# Minibinder replacements against a Solanaceae replication protein A subunit

A loop tyrosine, the first of a closely spaced pair, marked the binding site on the target, replication protein A 70 kDa DNA-binding subunit B-like from Solanaceae. The site also included strands bearing hydrophobic side chains and a lysine-rich loop. All structures and binding outcomes described here were computed, not measured.

Target sequence: MGERLTINMITPNAEEWTCKIQVIDKSRPKDNKEKTKKYQLMTLQDEEENQVQAIMFNADITHFEDLFDPFHTYLVSVAQVKESSYLYANPLNKFIWIIDRSTIVEPIEKATPPEDPLPRQRG

Starting 92-residue binder: MDDDDDDDERRRRKRRRRRRFEDYLRRMNEYIQEIQRNGPGSPSYRRYLRAAFDLYEEFEEEFENENLDEDEYVEYAQLNFFRVYIRRLERQ

Predicted starting complex, target first:
């Protein structure tokens, strides 16, 4: 029962929040050079078109493999929120979400991918 | 005693990676700002868009050929914003 917040309202200090997001991009899982760590990147967008980058590691990737379908909508609660330590990271959003087993993810509705090329929401 | 020297070298390498990553982010943001200042029909728009794409590819190759610490991969996620943004602009 977290407060519904938009991406721009969510900071590392926010407690018990929920955010409605659409997955606008989901990369394939990748390995590091030694193949000892796996990571997967996503771009999430809220109803106000604010965006945030999210990352999952290792077993968390498998845990969420049936969720975060591209262009589908989810309620995400209490992901880890980290402020970037770089001065020039992302001028639109200085925070990054880490999705792990403690993150609550609930699907809302499956979206049909756009059929026309080059919609503004496609990455 | 040589363990301390190895730890120092590892820390120096990480600081070097951090400086490079910060420089790439600064340059990428500059290119994005120039793209936003110009319209899609402008030669400057296409020039900066290509520069941003080339910079992203250089960046991605460097980090994919490395074993980063977890905190570095978290920061690496910010590159995904630029990739998604640049590809969207490319298709317009």
């Amino acid at each position: 029962m977290g407060e519904r917040l938009t991406i721009n309202m969510i900071t590392p200090n926010a407690e018990e929040w929920t955010c409605k997001i659409q997955v606008i991009d989901k990369s394939r899982p990748k390995d590091n050079k030694e193949k000892t760590k796996k990571y997967q990147l996503m771009t999430l967008q809220d109803e106000e078109e604010n965006q945030v980058q999210a990352i999952m590691f290792n077993a968390d990737i498998t845990h969420f493999e049936d969720l975060f379908d591209p262009f589908h909508t989810y309620l995400v609660s209490v992901a880890q929120v980290k402020e970037s330590s770089y001065l020039y990271a992302n001028p639109l959003n200085k925070f990054i979400w880490i999705i792990d087993r403690s993150t609550i993810v609930e699907p809302i509705e499956k979206a049909t991918p756009p059929e026309d090329p080059l919609p503004r929401q496609r990455g | 005693m040589d363990d301390d020297d190895d730890d120092d070298e590892r820390r120096r390498r990480k600081r070097r990676r951090r400086r490079r990553f910060e420089d790439y982010l600064r340059r990428m943001n500059e290119y994005i700002q120039e793209i936003q200042r110009n319209g899609p029909g402008s030669p400057s728009y296409r020039r900066y868009l290509r520069a941003a794409f080339d910079l992203y590819e250089e960046f991605e190759e460097e980090f994919e050929n490395e074993n980063l610490d977890e905190d570095e991969y978290v920061e690496y996620a910010q590159l995904n914003f630029f990739r998604v943004y640049i590809r969207r602009l490319e298709r317009q």

That tyrosine, target Tyr86, lay against binder helix 1. Binder helix 3 crossed the strands near target Tyr39, Leu41, Phe57 and Ile96, while helix 2 and the loop after it met target Lys30, Lys33 and Glu34. Each design was made from the incumbent, the best binder up to that point.

## E22K

On a first computed look, E22K seemed to hurt binding, and it was dropped. In binder helix 1, both glutamate and lysine rested against target Tyr86, so the contacts did not explain the decline. A positive charge may have been unwelcome between binder Arg18 and Arg26.

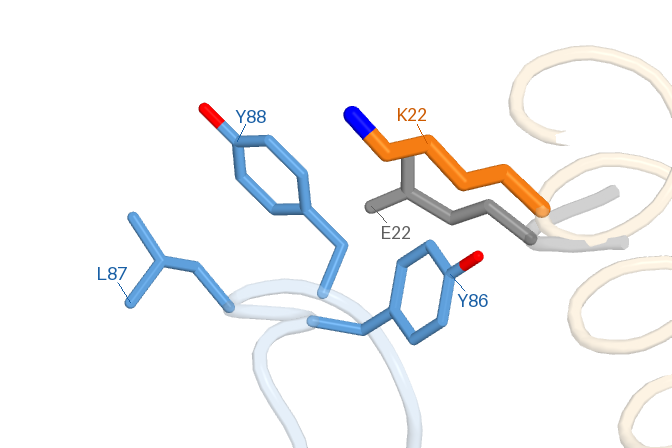
E22K near target Tyr86 and Tyr88, with the old side chain gray, the new one orange and target residues blue. In every panel, a dashed line is a polar contact in that particular model; the description keeps to bonds found in a majority of the models.

## A77I

Relative to the incumbent, A77I was predicted to disfavor complex formation. The helix 3 alanine had only grazed target Leu41, Ile55 and Ile96, whereas isoleucine pressed against them. Although the chemistry matched, the branched side chain may have kept the helix from seating closely. Alanine stayed.

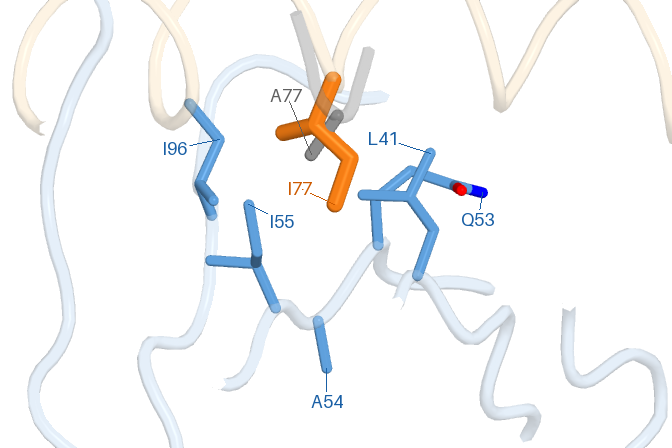
A77I among target Leu41, Ile55 and Ile96.

## E60Q, Q78P and R88K

The design with E60Q, Q78P and R88K was expected to bind less tightly and was discarded. Binder Gln60 lost the salt bridge to target Lys30. Binder Pro78 gave up hydrogen bonds to target Asn90 and Asn93 and may have strained helix 3. Binder position 88 made no lasting contact either way. No replacement could be blamed alone.

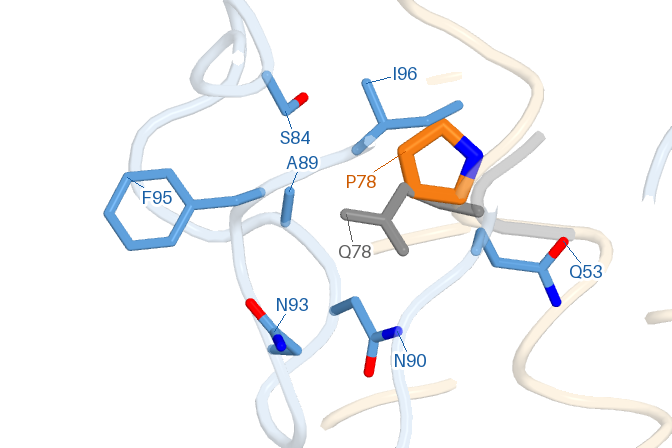
Q78P near target Asn90, Asn93 and Ile96.

## E22D, F81Q and R88Q

Modelling E22D, F81Q and R88Q suggested better binding, and this design became the incumbent. In binder helix 3, Gln81 lay against target Gln53 and Leu92 as phenylalanine had, and its amide hydrogen-bonded to the target Asn93 backbone. Binder Gln88 gained a hydrogen bond to target Gln51, while the shorter Asp22 drew back from target Tyr86. Amides plausibly suited this polar edge of the site.

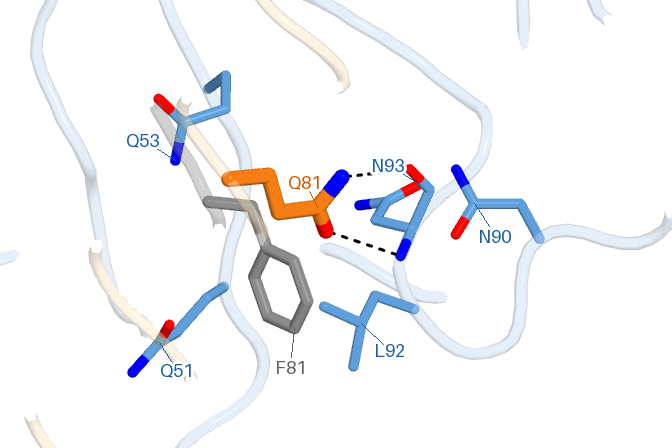
F81Q beside target Gln53, Leu92 and Asn93.

## D2E

The D2E replacement did not alter predicted affinity and was not kept. Neither acid at this position near the binder's N-terminus held on to the target.

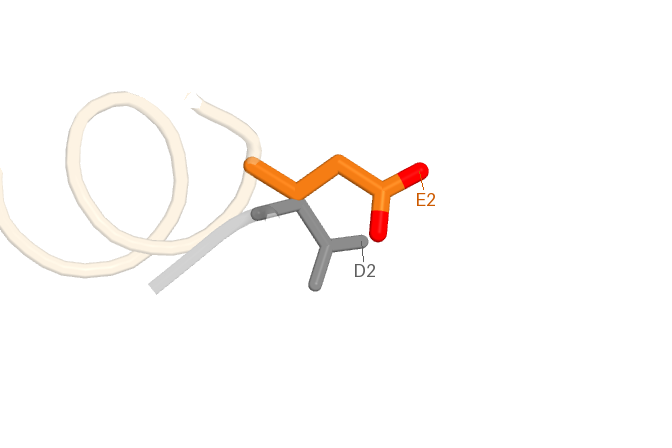
D2E, with no target residue close enough to draw.

## D22E

Reverting with D22E appeared binding-neutral in the prediction, so Asp22 stayed. The longer glutamate regained contact with target Tyr86, while binder Leu25 lost its backbone hydrogen bond to that residue. The tie implied that the earlier gain came from F81Q, R88Q or both.

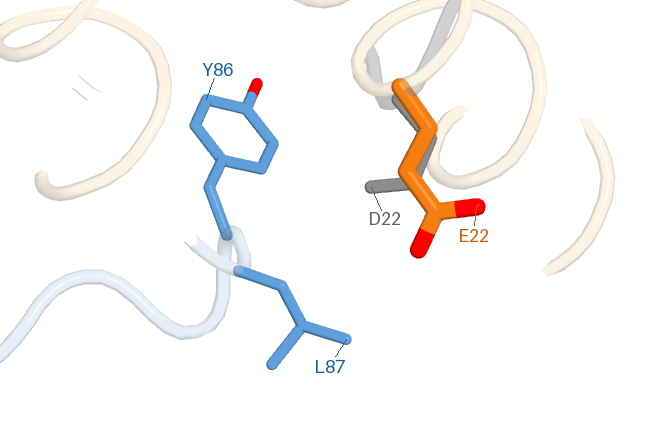
D22E beside target Tyr86 and Leu87.

## L25H

Compared with the incumbent, L25H was predicted to favor complex formation, and it was carried forward. Like leucine, the helix 1 histidine leaned on target Tyr86, but it also hydrogen-bonded to the target Ala89 backbone. Binder Asp22 gained hydrogen bonds to target Tyr86 as well. A ring able to both pack and hydrogen-bond probably suited this loop's mix of aromatic side chains and accessible backbone.

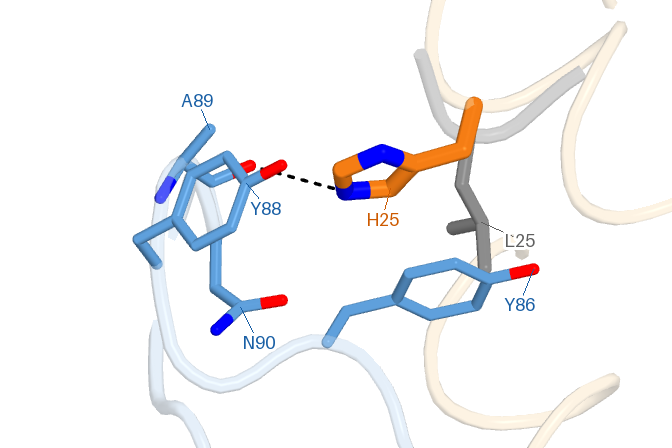
L25H with target Tyr86, Tyr88 and Ala89.

## F21E, E70L and Y76E

The design with F21E, E70L and Y76E was expected to bind far less tightly and was rejected. It could not be placed reliably on the target, leaving its contacts unknown. Previously, binder Tyr76 had lain against target Tyr39 and Leu41, the binder Phe21 backbone had bonded to target Tyr86, and binder Glu70 had skimmed target Phe57. Trading aromatic rings for charges may have damaged the interface or the binder's fold.

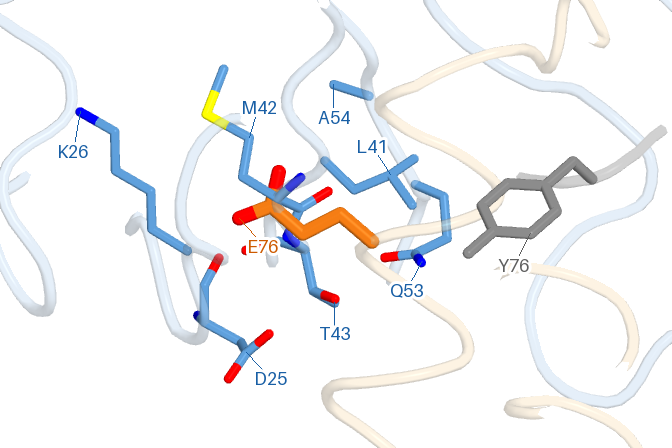
Y76E laid onto the earlier design's pose, near target Asp25, Leu41 and Thr43.

## M1S

Calculations on M1S suggested unchanged binding, and methionine stayed. The binder's first residue had no stable target partner, whether hydrophobic or polar.

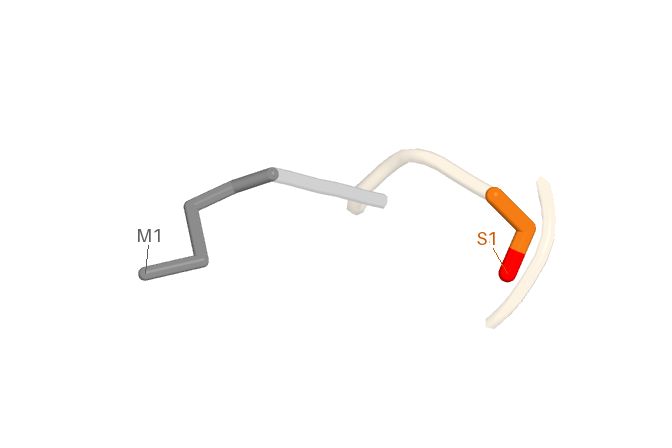
M1S, with the old binder laid onto the new pose and no target residue close enough to draw.

## Y73I

Within the binder, Y73I decreased predicted affinity and was dropped. The helix 3 tyrosine had spanned target Lys37, Tyr39, Ile55 and Phe57, of which isoleucine reached only Tyr39 and Phe57. Hydrophobicity apparently could not make up for the ring's breadth.

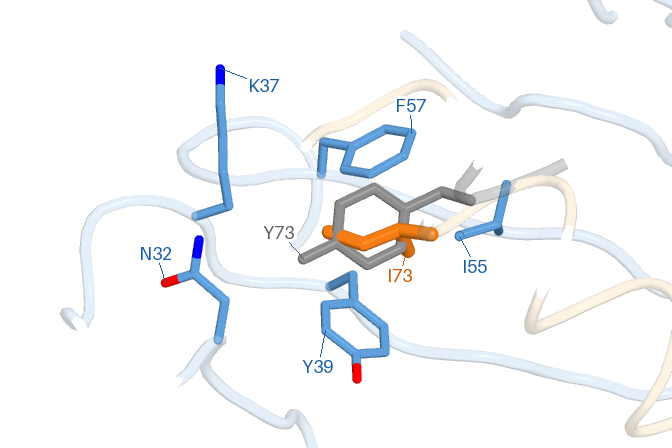
Y73I facing target Lys37, Tyr39, Ile55 and Phe57.

## R18K, N80R and F82H

Together, R18K, N80R and F82H seemed to hurt modelled binding, and none was kept. Binder Arg80 gained a salt bridge to target Asp25. However, binder Lys18 lost arginine's hydrogen bond to target Ser85, and binder His82 lost phenylalanine's contact with target Pro91. Those losses may have outweighed the new charge pair.

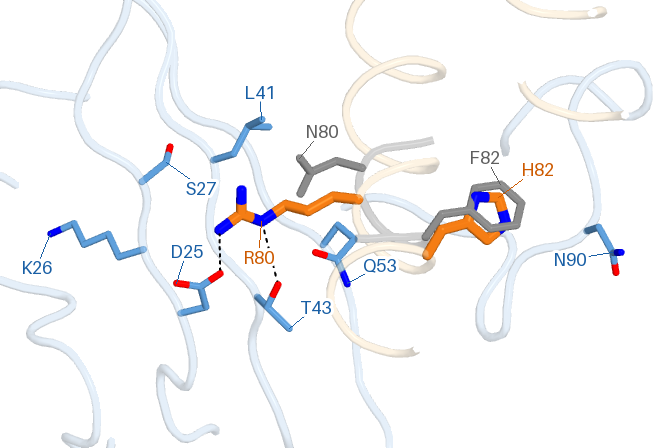
N80R and F82H with target Asp25, Leu41, Thr43 and Asn90.

## Y73A

Against the incumbent, Y73A was predicted to disfavor complex formation strongly, so tyrosine stayed. Alanine still touched target Tyr39 and Phe57 but not Lys37 or Ile55, and the binder's neighboring loop lost polar contacts. A methyl group presumably covered even less of this patch than isoleucine had, consistent with the larger penalty.

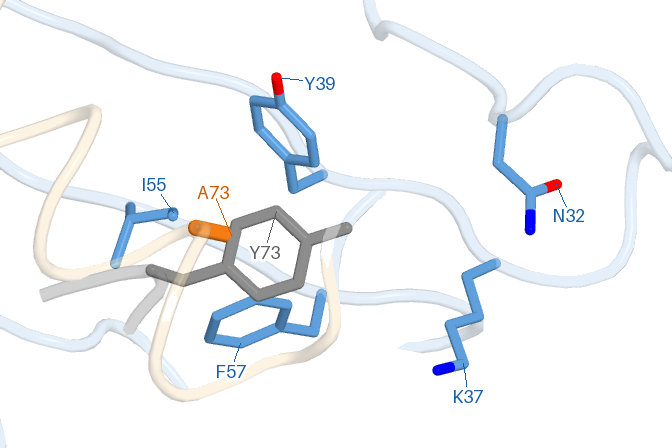
Y73A facing target Lys37, Tyr39, Ile55 and Phe57.

## Y73M, Q78H and Q81V

The design with Y73M, Q78H and Q81V was expected to bind much more weakly and was discarded. Binder Met73 kept most of tyrosine's partners but missed target Ile55. Binder His78 and Val81 both lacked the glutamines' hydrogen bonds to the target backbone around Asn93. Losing the ring, the amides or both could have explained the drop.

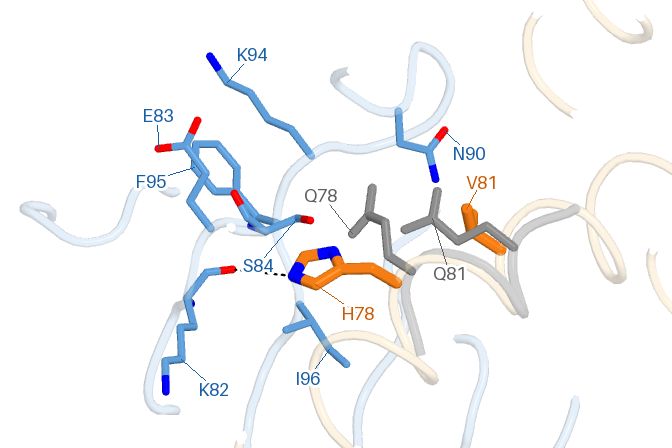
Q78H and Q81V with target Ser84, Asn90, Phe95 and Ile96.

## E75Q, Q81A and R83K

Modelling E75Q, Q81A and R83K suggested unchanged binding, and the incumbent stood. In binder helix 3, Gln75 lost hydrogen bonds to target Ser85, Ala81 lost those to target Leu92 and Asn93, and Lys83 lost the salt bridge to target Asp25. Either these bonds contributed little, or new contacts from binder His25 and Arg26 to target Tyr88 compensated.

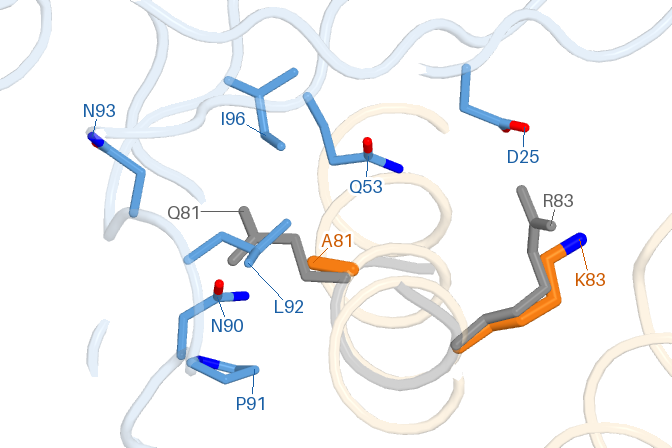
Q81A and R83K near target Asp25, Leu92 and Asn93.

## D22E, E75P and Q78N

Combining D22E, E75P and Q78N did not alter predicted affinity, and none was adopted. Binder Glu22 and Pro75 traded hydrogen bonds for packing against target Tyr86, while the shorter binder Asn78 still bonded to target Asn90. Proline may have been tolerated because it lay fairly early in helix 3.

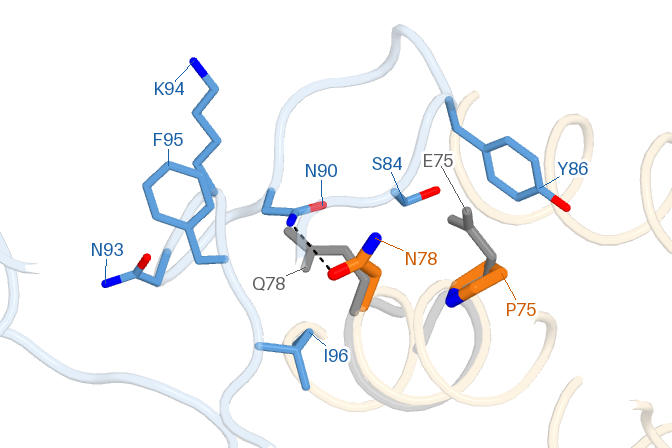
Q78N and E75P near target Tyr86, Asn90 and Ile96.

## Q78A

Q78A looked binding-neutral in the calculation and was not kept. Alanine retained contact with target Ile96 but shed glutamine's hydrogen bonds to target Asn90 and Asn93. Those bonds may have done little more than repay the cost of removing water from the amide.

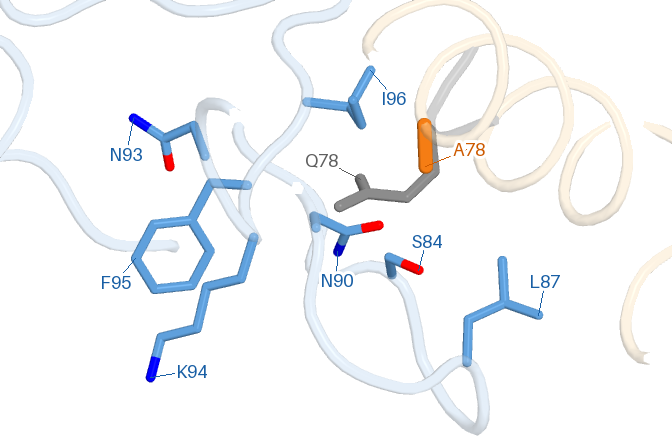
Q78A near target Asn90, Asn93 and Ile96.

## E64Q, E75R and N80R

Relative to the incumbent, E64Q, E75R and N80R were predicted to leave complex formation unaffected, and none was retained. Binder Gln64 held target Lys30 by a hydrogen bond instead of a salt bridge, while binder Arg80 paired with target Asp25, possibly an even trade. Despite its reversed charge, binder Arg75 still bonded to the target Ser85 backbone.

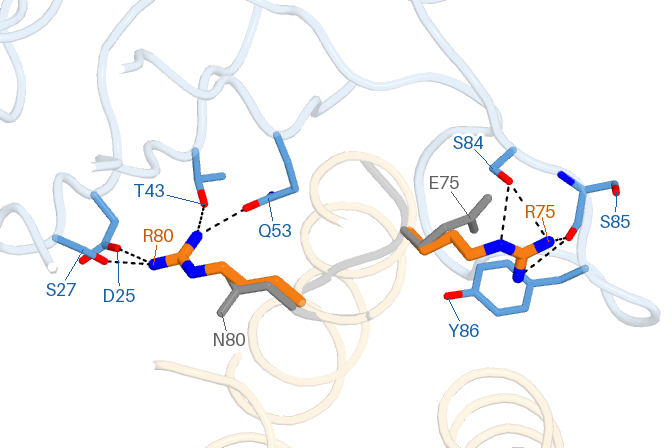
N80R and E75R with target Asp25, Thr43, Ser84 and Ser85.

## F21Q, E64Y and N67E

The design with F21Q, E64Y and N67E was expected to bind less tightly and was dropped. In the binder loop, Tyr64 lost the salt bridge to target Lys30. Binder Asn67 had hydrogen-bonded to target Asn32 and Glu34, whereas glutamate put a like charge beside Glu34, probably a repulsive pairing. Binder Gln21 only brushed target Tyr86. The individual costs remained unresolved.

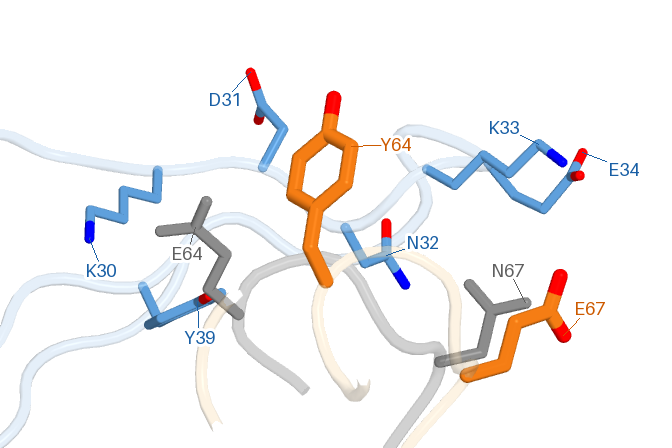
N67E and E64Y beside target Lys30, Lys33 and Glu34.

## D22Q, E75L and R87M

Calculations on D22Q, E75L and R87M suggested unchanged binding, so the incumbent remained. Binder Leu75 gave up glutamate's hydrogen bonds to target Ser85 and settled against target Tyr86. Binder Gln22 picked up a bond to that serine's backbone, perhaps compensating. Binder position 87 had no lasting partner before or after.

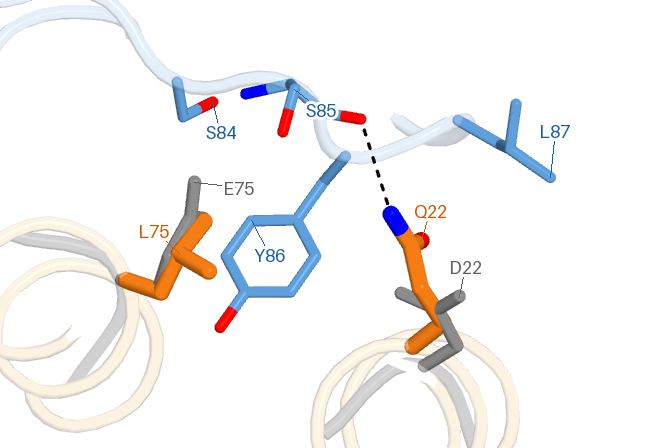
E75L and D22Q near target Ser85 and Tyr86.

## The best design

The best design carried E22D, L25H, F81Q and R88Q. It was predicted to bind far better than the start, with a confidently modelled interface.

Final sequence: MDDDDDDDERRRRKRRRRRRFDDYHRRMNEYIQEIQRNGPGSPSYRRYLRAAFDLYEEFEEEFENENLDEDEYVEYAQLNQFRVYIRQLERQ

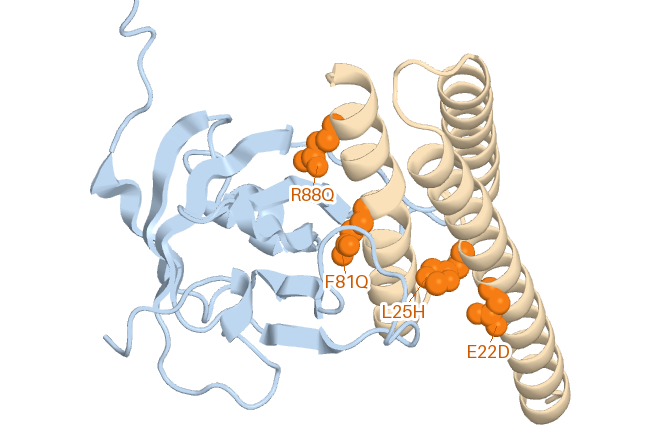
The final complex, with the target pale blue, the binder pale orange and side chains that differ from the start as orange spheres.

## What the predictions favored

On the target's strands, the predictions favored a broad aromatic at binder position 73, covering target Lys37, Tyr39, Ile55 and Phe57, and a small side chain at binder position 77. Binder Tyr76 and Phe21 were probably worth keeping, although they were changed only in combinations.

Around that center, the predictions favored side chains that could hydrogen-bond. The clearest case was binder His25, against target Tyr86 and Ala89. Glutamines at binder positions 81 and 88 helped as a pair, although alanine at 81 was tolerated in one combination. Combined designs also hinted at keeping binder Glu60 near target Lys30 and neutral binder Asn67 near target Glu34. Binder position 75 accepted varied chemistry, and position 78 accepted alanine despite the lost hydrogen bonds.

In the binder, the predictions argued against shrinking Tyr73, adding bulk at 77 or placing lysine at 22. Less certainly, they also argued against proline at 78 and acids at 21, 67 or 76.